# Fitting a minibinder to a site of mixed chemistry

How does a small protein cover a surface that is oily in one place and charged right beside it? Hiding hydrocarbon from water is usually favorable, but any polar group covered along the way needs a partner to replace the water it loses. Our target, an IPExxxVDY family protein from a Flavobacteriales bacterium, poses this problem with largely hydrophobic strands bordered by loops and helices that carry charges.

The target sequence is: MKKKYKIEIDEPIDFEIFGLCSHTKLYKLCWEINKELKTNFKKTKNHTTKTNSFLGFERYNHSSEDSSTSLNIISNMSKNGYLEPNNKKVNYFFLIQGGVYDKKEIMESLSKIEEVLLVFEVNLSKIKSITPFIIYD

The starting minibinder, 63 residues long, is: SPKYYSDAGLEILFNGIEIYERLYKEGKPPQPEDFWKDAKEEPSPEIKAAILEVHRKLERKNQ

Folding the sequences together gives this model.
Amino acid sequence: MKKKYKIEIDEPIDFEIFGLCSHTKLYKLCWEINKELKTNFKKTKNHTTKTNSFLGFERYNHSSEDSSTSLNIISNMSKNGYLEPNNKKVNYFFLIQGGVYDKKEIMESLSKIEEVLLVFEVNLSKIKSITPFIIYD
Amino acid sequence: SPKYYSDAGLEILFNGIEIYERLYKEGKPPQPEDFWKDAKEEPSPEIKAAILEVHRKLERKNQ
Repeated sequence: MKKKYKIEIDEPIDFEIFGLCSHTKLYKLCWEINKELKTNFKKTKNHTTKTNSFLGFERYNHSSEDSSTSLNIISNMSKNGYLEPNNKKVNYFFLIQGGVYDKKEIMESLSKIEEVLLVFEVNLSKIKSITPFIIYD
Repeated sequence: SPKYYSDAGLEILFNGIEIYERLYKEGKPPQPEDFWKDAKEEPSPEIKAAILEVHRKLERKNQ
């Protein structure tokens, strides 16, 4: 049985956000990510927030029955606005929920993708709230 | 460990990407040093390496 961590101490592994700068459309970017990371990101229902459910952000999801970890990639920009307006230059967010995983390996793999100009870890202590990033699935 | 950049480092990287694309469209491709020419201090080696990689990727995409 795989142990799921919900930790509020030195190693909070419940939720991680990477910022991606890429000028490539999400369907092509996800195709490159699936090749490099051996994942199976598939387009799914757009991401919405509680404060404005009319803002739909394009989303791809990877999950596995054998893992408690859920990976999502969401666009920072919708037709009518930004998910995180204070970081308008970030094109996509790579979201990791649950489980224990190798952040360094994921970051290194993402950085090898030519379409990914920049990948960095979002400092959760400096954003106003993680609530807009929560996936309801 | 994951790549954290300071707020100042991220600002340099974000502004550099925008400036590089504009100058490339104007036929004036920038040099890597153009990413930090207005900074008060020279960037760390880590930020310089990130800038060089961004520059390489953007140069290749504009071929």

The binder meets the site with its N-terminal loop, helix 1 and helix 3. Each candidate introduces one or two mutations into the running best, which at first is this starting binder. All structures and outcomes here come from computation, and no affinity has been measured.

## 1. Pro2His + Glu21Gln

The binder's Pro2, in the N-terminal loop, has no lasting contact with the target, while Glu21 in helix 1 lies against target His23 and hydrogen-bonds to it. Would the Pro2His + Glu21Gln variant bind better or worse than the running best?

Neither; it is predicted to bind about the same. His2 stays unengaged and Gln21 keeps both interactions, suggesting that this contact does not need a negative charge. The starting design stays.

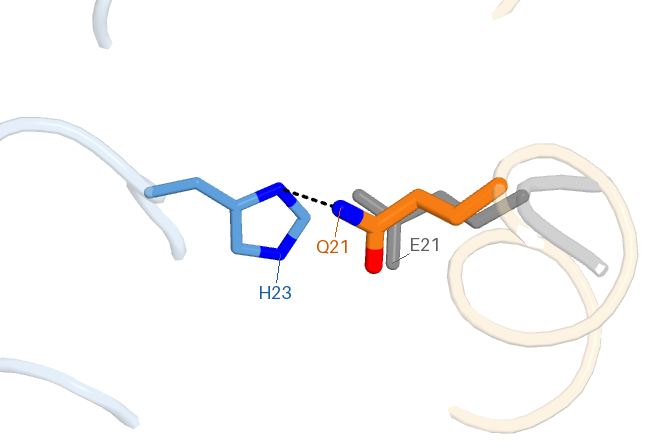
Glu21Gln beside target His23, with the old side chain gray, the new one orange and target residues blue. These views use one predicted model apiece and draw its polar contacts as dashes; the discussion ignores those that don't recur across predictions.

## 2. Phe14Glu

From helix 1, Phe14 touches target Cys21, Lys89, Val90, Leu118 and Phe120. Suppose we introduce Phe14Glu: what happens to binding?

Predicted binding decreases. Glu14 hydrogen-bonds to target Asn87 and still meets Lys89, but loses the other contacts. A carboxylate is probably a poor cover for this mostly nonpolar patch, and Phe14 stays.

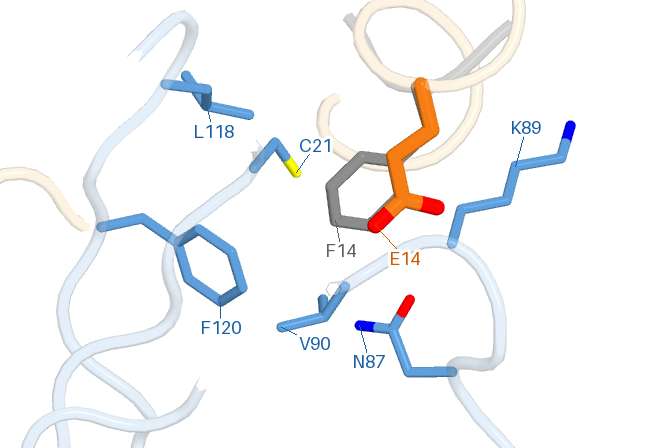
Phe14Glu among target Cys21, Asn87, Lys89, Val90, Leu118 and Phe120.

## 3. Lys57Glu

Lys57 in helix 3 hydrogen-bonds to the backbone of target Ser111, Ile113 and Val116, and rests against Glu114 and Leu117. Is binding worse or better with Lys57Glu?

Far worse, in the prediction. The variant cannot be placed reliably on the target, so its contacts are unknown. Lysine's ammonium group can donate hydrogen bonds to several carbonyl oxygens at once, whereas glutamate would likely repel them. Lys57 is retained.

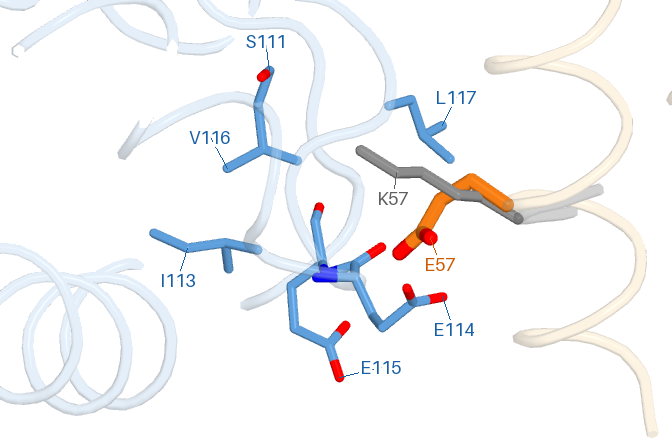
Lys57Glu, superimposed on the earlier design's pose, with target Ser111, Ile113, Glu114, Val116 and Leu117.

## 4. Lys3Phe

In the N-terminal loop, Lys3 touches target Met107, and its backbone hydrogen-bonds to that of target Glu121. Does Lys3Phe compromise recognition of the target?

No, predicted recognition improves. Phe3 keeps both interactions and also reaches target Glu108, Ser111 and Val119, so the ring seems to fill the space between helix and strand more fully. Nearby, binder Ser1 gains a hydrogen bond to target Glu121, and binder Tyr4 trades its Glu121 contact for a hydrogen bond to target Asn123. This candidate becomes the running best.

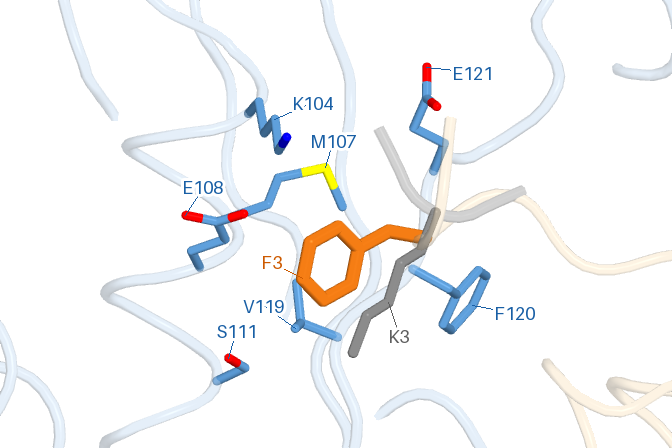
Lys3Phe with target Met107, Glu108, Ser111, Val119 and Glu121.

## 5. Tyr5Ile

Further along the loop, Tyr5 leans on target Phe120. Is the Tyr5Ile variant predicted to improve on the running best?

No, it is a step backward. Ile5 only grazes target Leu118 and Phe120, while binder Ser1 and Tyr4 lose their hold on target Glu121 and Asn123. The shorter, branched side chain may seat the loop less well than a flat ring. Tyr5 stays.

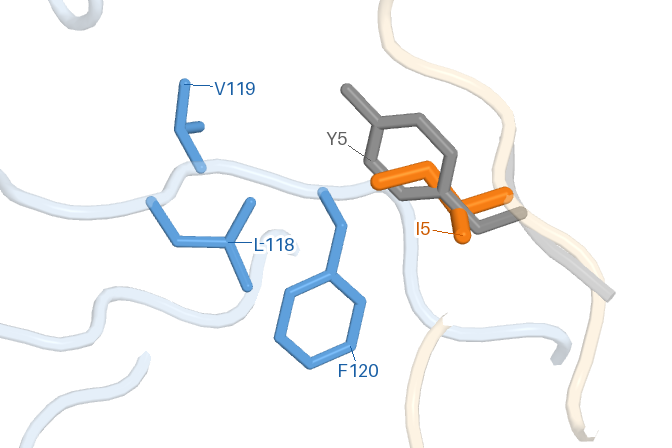
Tyr5Ile beside target Leu118, Val119 and Phe120.

## 6. Ile17Val

Ile17 in helix 1 sits against target Leu117. Would the Ile17Val variant bind better or worse than the running best?

Far worse, as modelled. Val17 merely brushes target His23 and Leu117, and binder Lys61 loses a hydrogen bond to His23. Removing one carbon may loosen the fit, though these contacts do not fully explain so large a drop. Ile17 is kept.

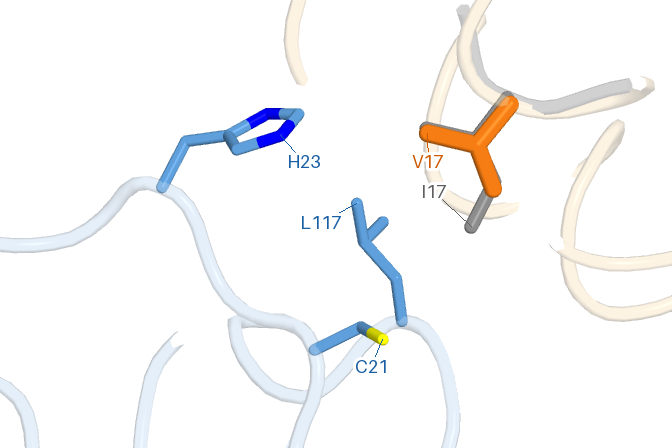
Ile17Val near target Cys21, His23 and Leu117.

## 7. Tyr4Asn

The loop residue Tyr4 both touches and hydrogen-bonds to target Asn123. If we introduce Tyr4Asn, what happens to binding?

Predicted binding increases. Yet Asn4 makes only glancing contact with target Glu121, and binder Ile17 eases away from target Leu117, so the contacts do not explain the gain. Asn4 joins Phe3 in the running best.

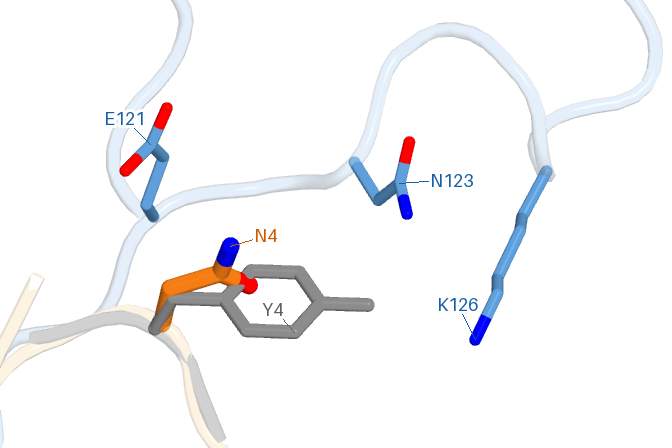
Tyr4Asn with target Glu121, Asn123 and Lys126.

## 8. Phe14Leu + Lys61Leu

Phe14 still covers target Cys21, Lys89, Val90, Leu118 and Phe120, while Lys61 in helix 3 hydrogen-bonds to target His23. Is binding worse or better with Phe14Leu + Lys61Leu?

Better, by prediction. Leu14 contacts just Lys89 and Val90 on the target, and Leu61 meets target Glu115. Binder Tyr5 now reaches target Leu118, and binder Ile17 settles against target Cys21 and Leu117. A smaller but still nonpolar residue at 14 may let its neighbors move closer, although neither mutation can be credited alone. Both are carried forward.

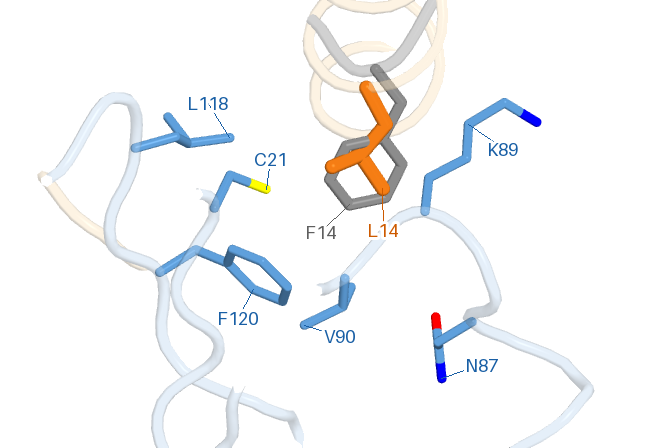
Phe14Leu among target Cys21, Asn87, Lys89, Val90, Leu118 and Phe120.

## 9. Asn4Arg

In the running best, the loop's Asn4 rests against target Glu121. Does Asn4Arg compromise recognition?

No, predicted recognition is essentially unaffected. Arg4 keeps that contact and adds a salt bridge to Glu121, but also approaches the positive charge of target Lys103, so attraction and repulsion may cancel. Binder Leu61 also picks up target Glu114. Asn4 stays.

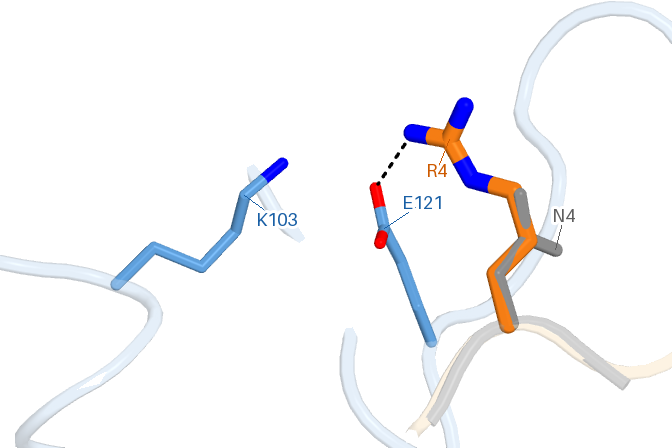
Asn4Arg with target Lys103 and Glu121.

## 10. Tyr5Phe

The loop's Tyr5 now lies across target Leu118 and Phe120. Is the Tyr5Phe variant predicted to be an improvement?

No, it is roughly equal. Phe5 touches the same residues. Taken with the isoleucine result, this suggests that the ring matters and the hydroxyl is dispensable. The running best keeps Tyr5.

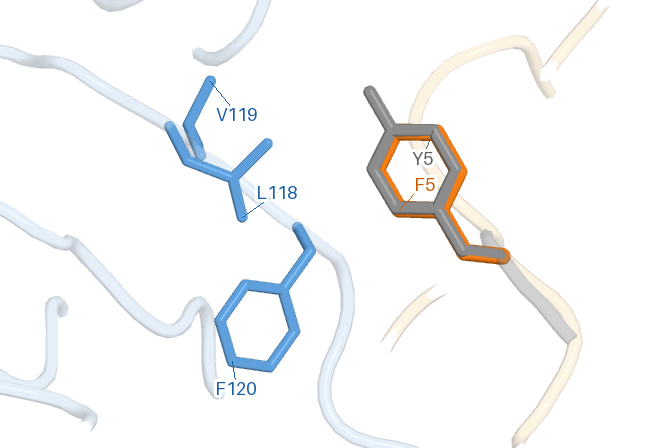
Tyr5Phe beside target Leu118, Val119 and Phe120.

## 11. Leu10Phe + Lys57Leu

Leu10 in helix 1 contacts target Phe120, and Lys57 bonds to the target backbone at Ser111, Ile113 and Val116. Would the Leu10Phe + Lys57Leu variant bind better or worse than the running best?

It is predicted to bind far worse, and no dependable arrangement of the complex emerges. Leucine cannot supply lysine's side-chain hydrogen bonds, which is a plausible cause, but the bulkier Phe10 could also contribute. Neither mutation is kept.

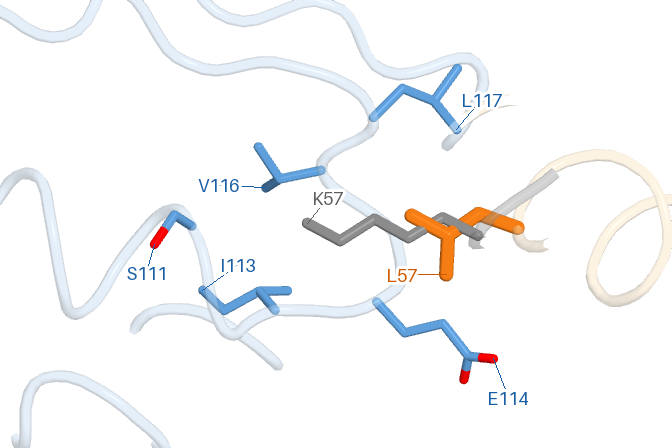
Lys57Leu with target Ser111, Ile113, Glu114, Val116 and Leu117.

## 12. Asn4Tyr

Asn4 still touches target Glu121 from the loop. What happens to binding if Asn4Tyr restores the starting residue?

Predicted binding decreases, even though Tyr4 regains its contact and hydrogen bond with target Asn123 and binder Leu61 adds target Glu114. This agrees with candidate 7, and again the contacts give no clear reason: an extra hydrogen bond need not be a net gain. Asn4 remains.

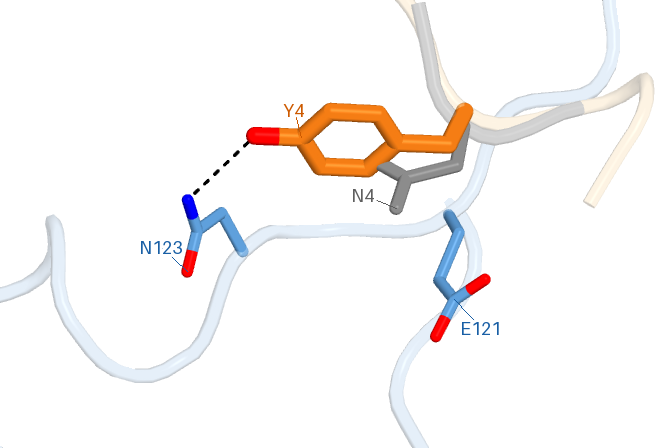
Asn4Tyr near target Glu121 and Asn123.

## 13. Tyr24Arg + Gln31Glu

Neither Tyr24 in helix 1 nor Gln31 in the following loop consistently touches the target. Is binding worse or better with Tyr24Arg + Gln31Glu?

Neither; the prediction is about unchanged. Binder Val54 gains contact with target Leu118, but both new side chains remain off the interface, which probably explains their lack of effect. The running best stands.

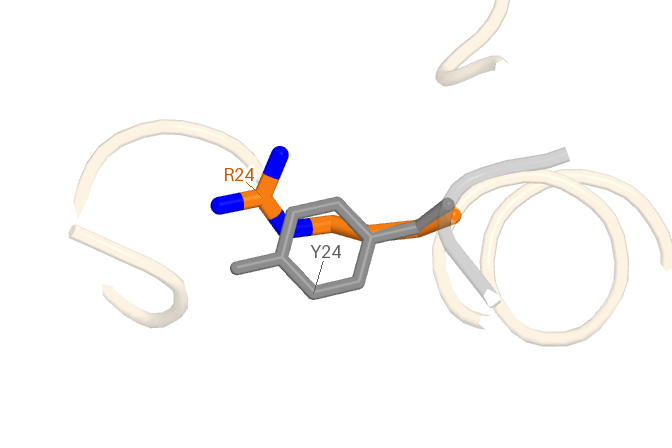
Tyr24Arg, with no target residue near enough to be drawn.

## 14. Leu58Val + Arg60Tyr

In helix 3, Leu58 presses on target Leu117 and Arg60 only skims target Glu114. Does Leu58Val + Arg60Tyr compromise recognition?

Yes, predicted recognition suffers. Val58 still meets Leu117, Tyr60 and binder Leu61 lie against Glu114, and binder Ile17 adds target Leu118, so no lost contact explains the result. Valine's weaker preference for helices or the loss of a positive charge near Glu114 might matter, but this pair cannot separate them. Both are dropped.

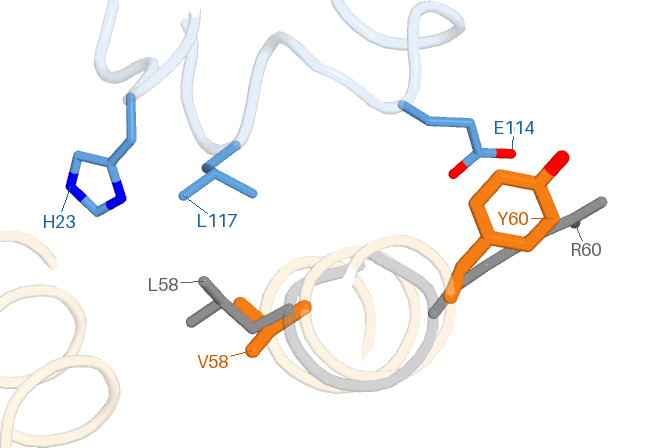
Leu58Val + Arg60Tyr with target His23, Glu114 and Leu117.

## 15. Phe3Tyr

The loop's Phe3 nestles among target Met107, Glu108, Ser111 and Val119, with its backbone bonded to Glu121. Is Phe3Tyr predicted to improve on the running best?

No, the two are roughly equal. Tyr3 keeps these interactions and adds a hydrogen bond to Ser111, while binder Leu61 reaches target Glu114. The new bond may only repay the cost of taking the hydroxyl out of water. Phe3 stays.

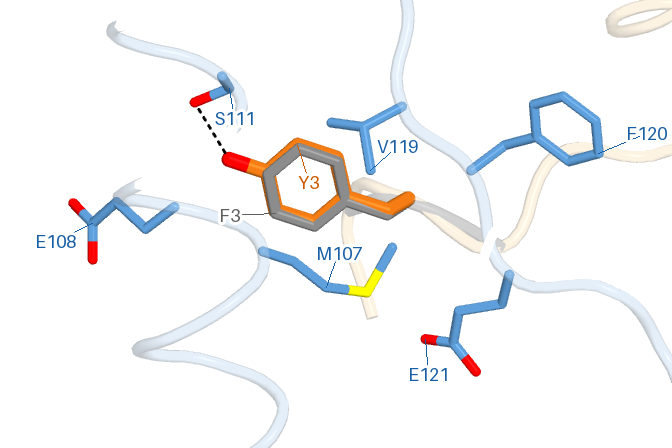
Phe3Tyr with target Met107, Glu108, Ser111, Val119 and Glu121.

## 16. Asn15Asp

Asn15 in helix 1 hydrogen-bonds to target Lys89. Would the Asn15Asp variant bind better or worse than the running best?

Worse, as computed, although Asp15 forms a salt bridge with Lys89 and binder Ile17 gains target Leu118. Binder Glu18 already pairs with that lysine, so a second carboxylate may bring more repulsion and dehydration cost than attraction. Asn15 is retained.

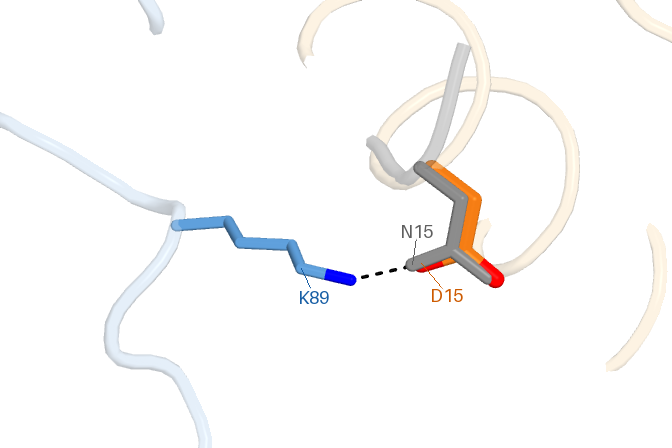
Asn15Asp beside target Lys89.

## 17. Phe3Lys + Lys57Met

Phe3 occupies the patch around target Met107 and Val119, while Lys57 bonds to the target backbone and lies along Glu114 and Leu117. If we introduce Phe3Lys + Lys57Met, what happens to binding?

Predicted binding falls steeply. Lys3 finds no stable contact, and Met57 keeps only target Leu117. Binder Arg56 loses its salt bridge to target Glu114, and binder Leu61 leaves target Glu115. Methionine approximates lysine's shape without its donor group, so both regions probably weaken. Neither mutation is kept.

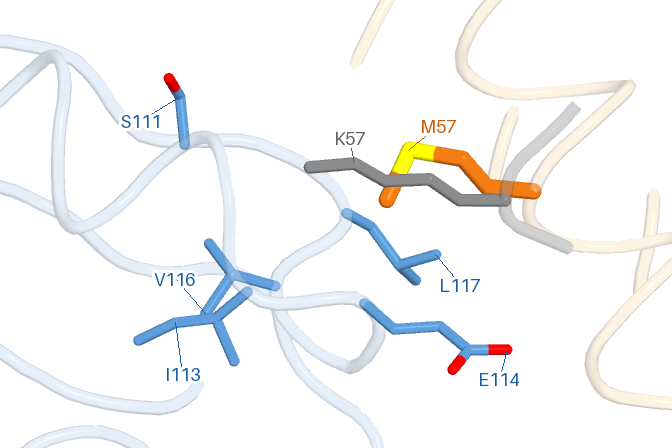
Lys57Met with target Ser111, Ile113, Glu114, Val116 and Leu117.

## 18. Phe3Lys

Phe3 touches target Met107, Glu108, Ser111 and Val119. Is binding worse or better with Phe3Lys alone?

Worse, in the prediction. Lys3 keeps Met107, Val119 and the backbone bond to target Glu121, but loses Glu108 and Ser111, consistent with a ring fitting more fully. The drop is smaller than in candidate 17, which suggests that Lys57Met adds its own penalty there. Phe3 stays.

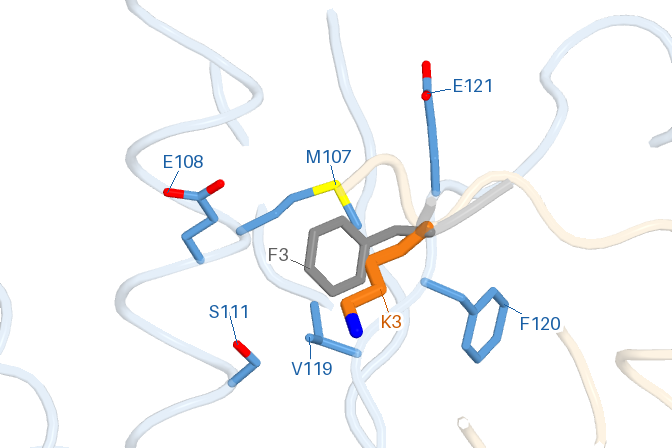
Phe3Lys with target Met107, Glu108, Ser111, Val119 and Glu121.

## What this target wants from a binder

The best design overall is candidate 8, which carries Lys3Phe + Tyr4Asn + Phe14Leu + Lys61Leu. It is predicted to bind far better than the start, and its interface is modelled with confidence.

Its sequence is: SPFNYSDAGLEILLNGIEIYERLYKEGKPPQPEDFWKDAKEEPSPEIKAAILEVHRKLERLNQ

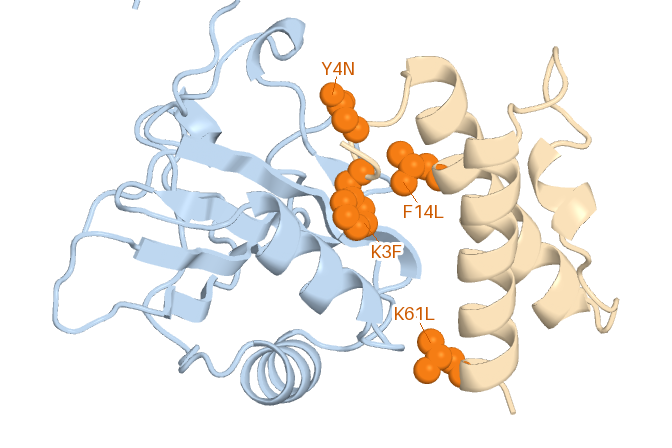
The final complex, with the target pale blue, the binder pale orange and side chains that differ from the start as orange spheres.

The predictions favor lysine at binder position 57, donating hydrogen bonds to the backbone of target Ser111, Ile113 and Val116. Every candidate that replaces it fares far worse, although only glutamate is tried alone. They also favor well-fitted nonpolar cover for the target's strands: aromatic rings at binder positions 3 and 5, either phenylalanine or tyrosine, and isoleucine over valine at 17. Leucines at 14 and 61 are favored as a pair, and those at 10, 13 and 58 complete the modelled hydrophobic face.

At the rim, asparagine or arginine is preferred to tyrosine at binder position 4, and neutral asparagine to aspartate at 15. Binder Asp7, Glu18 and Arg56 form modelled salt bridges whose importance is untested, while positions 2, 21, 24 and 31 tolerate the mutations tried.

The predictions argue against putting charge on the nonpolar patches at positions 3 and 14, trimming the side chains at 5 and 17, or combining Leu58Val + Arg60Tyr. They also give no reason to trust an added hydrogen bond or salt bridge without considering the charges around it and the water it displaces.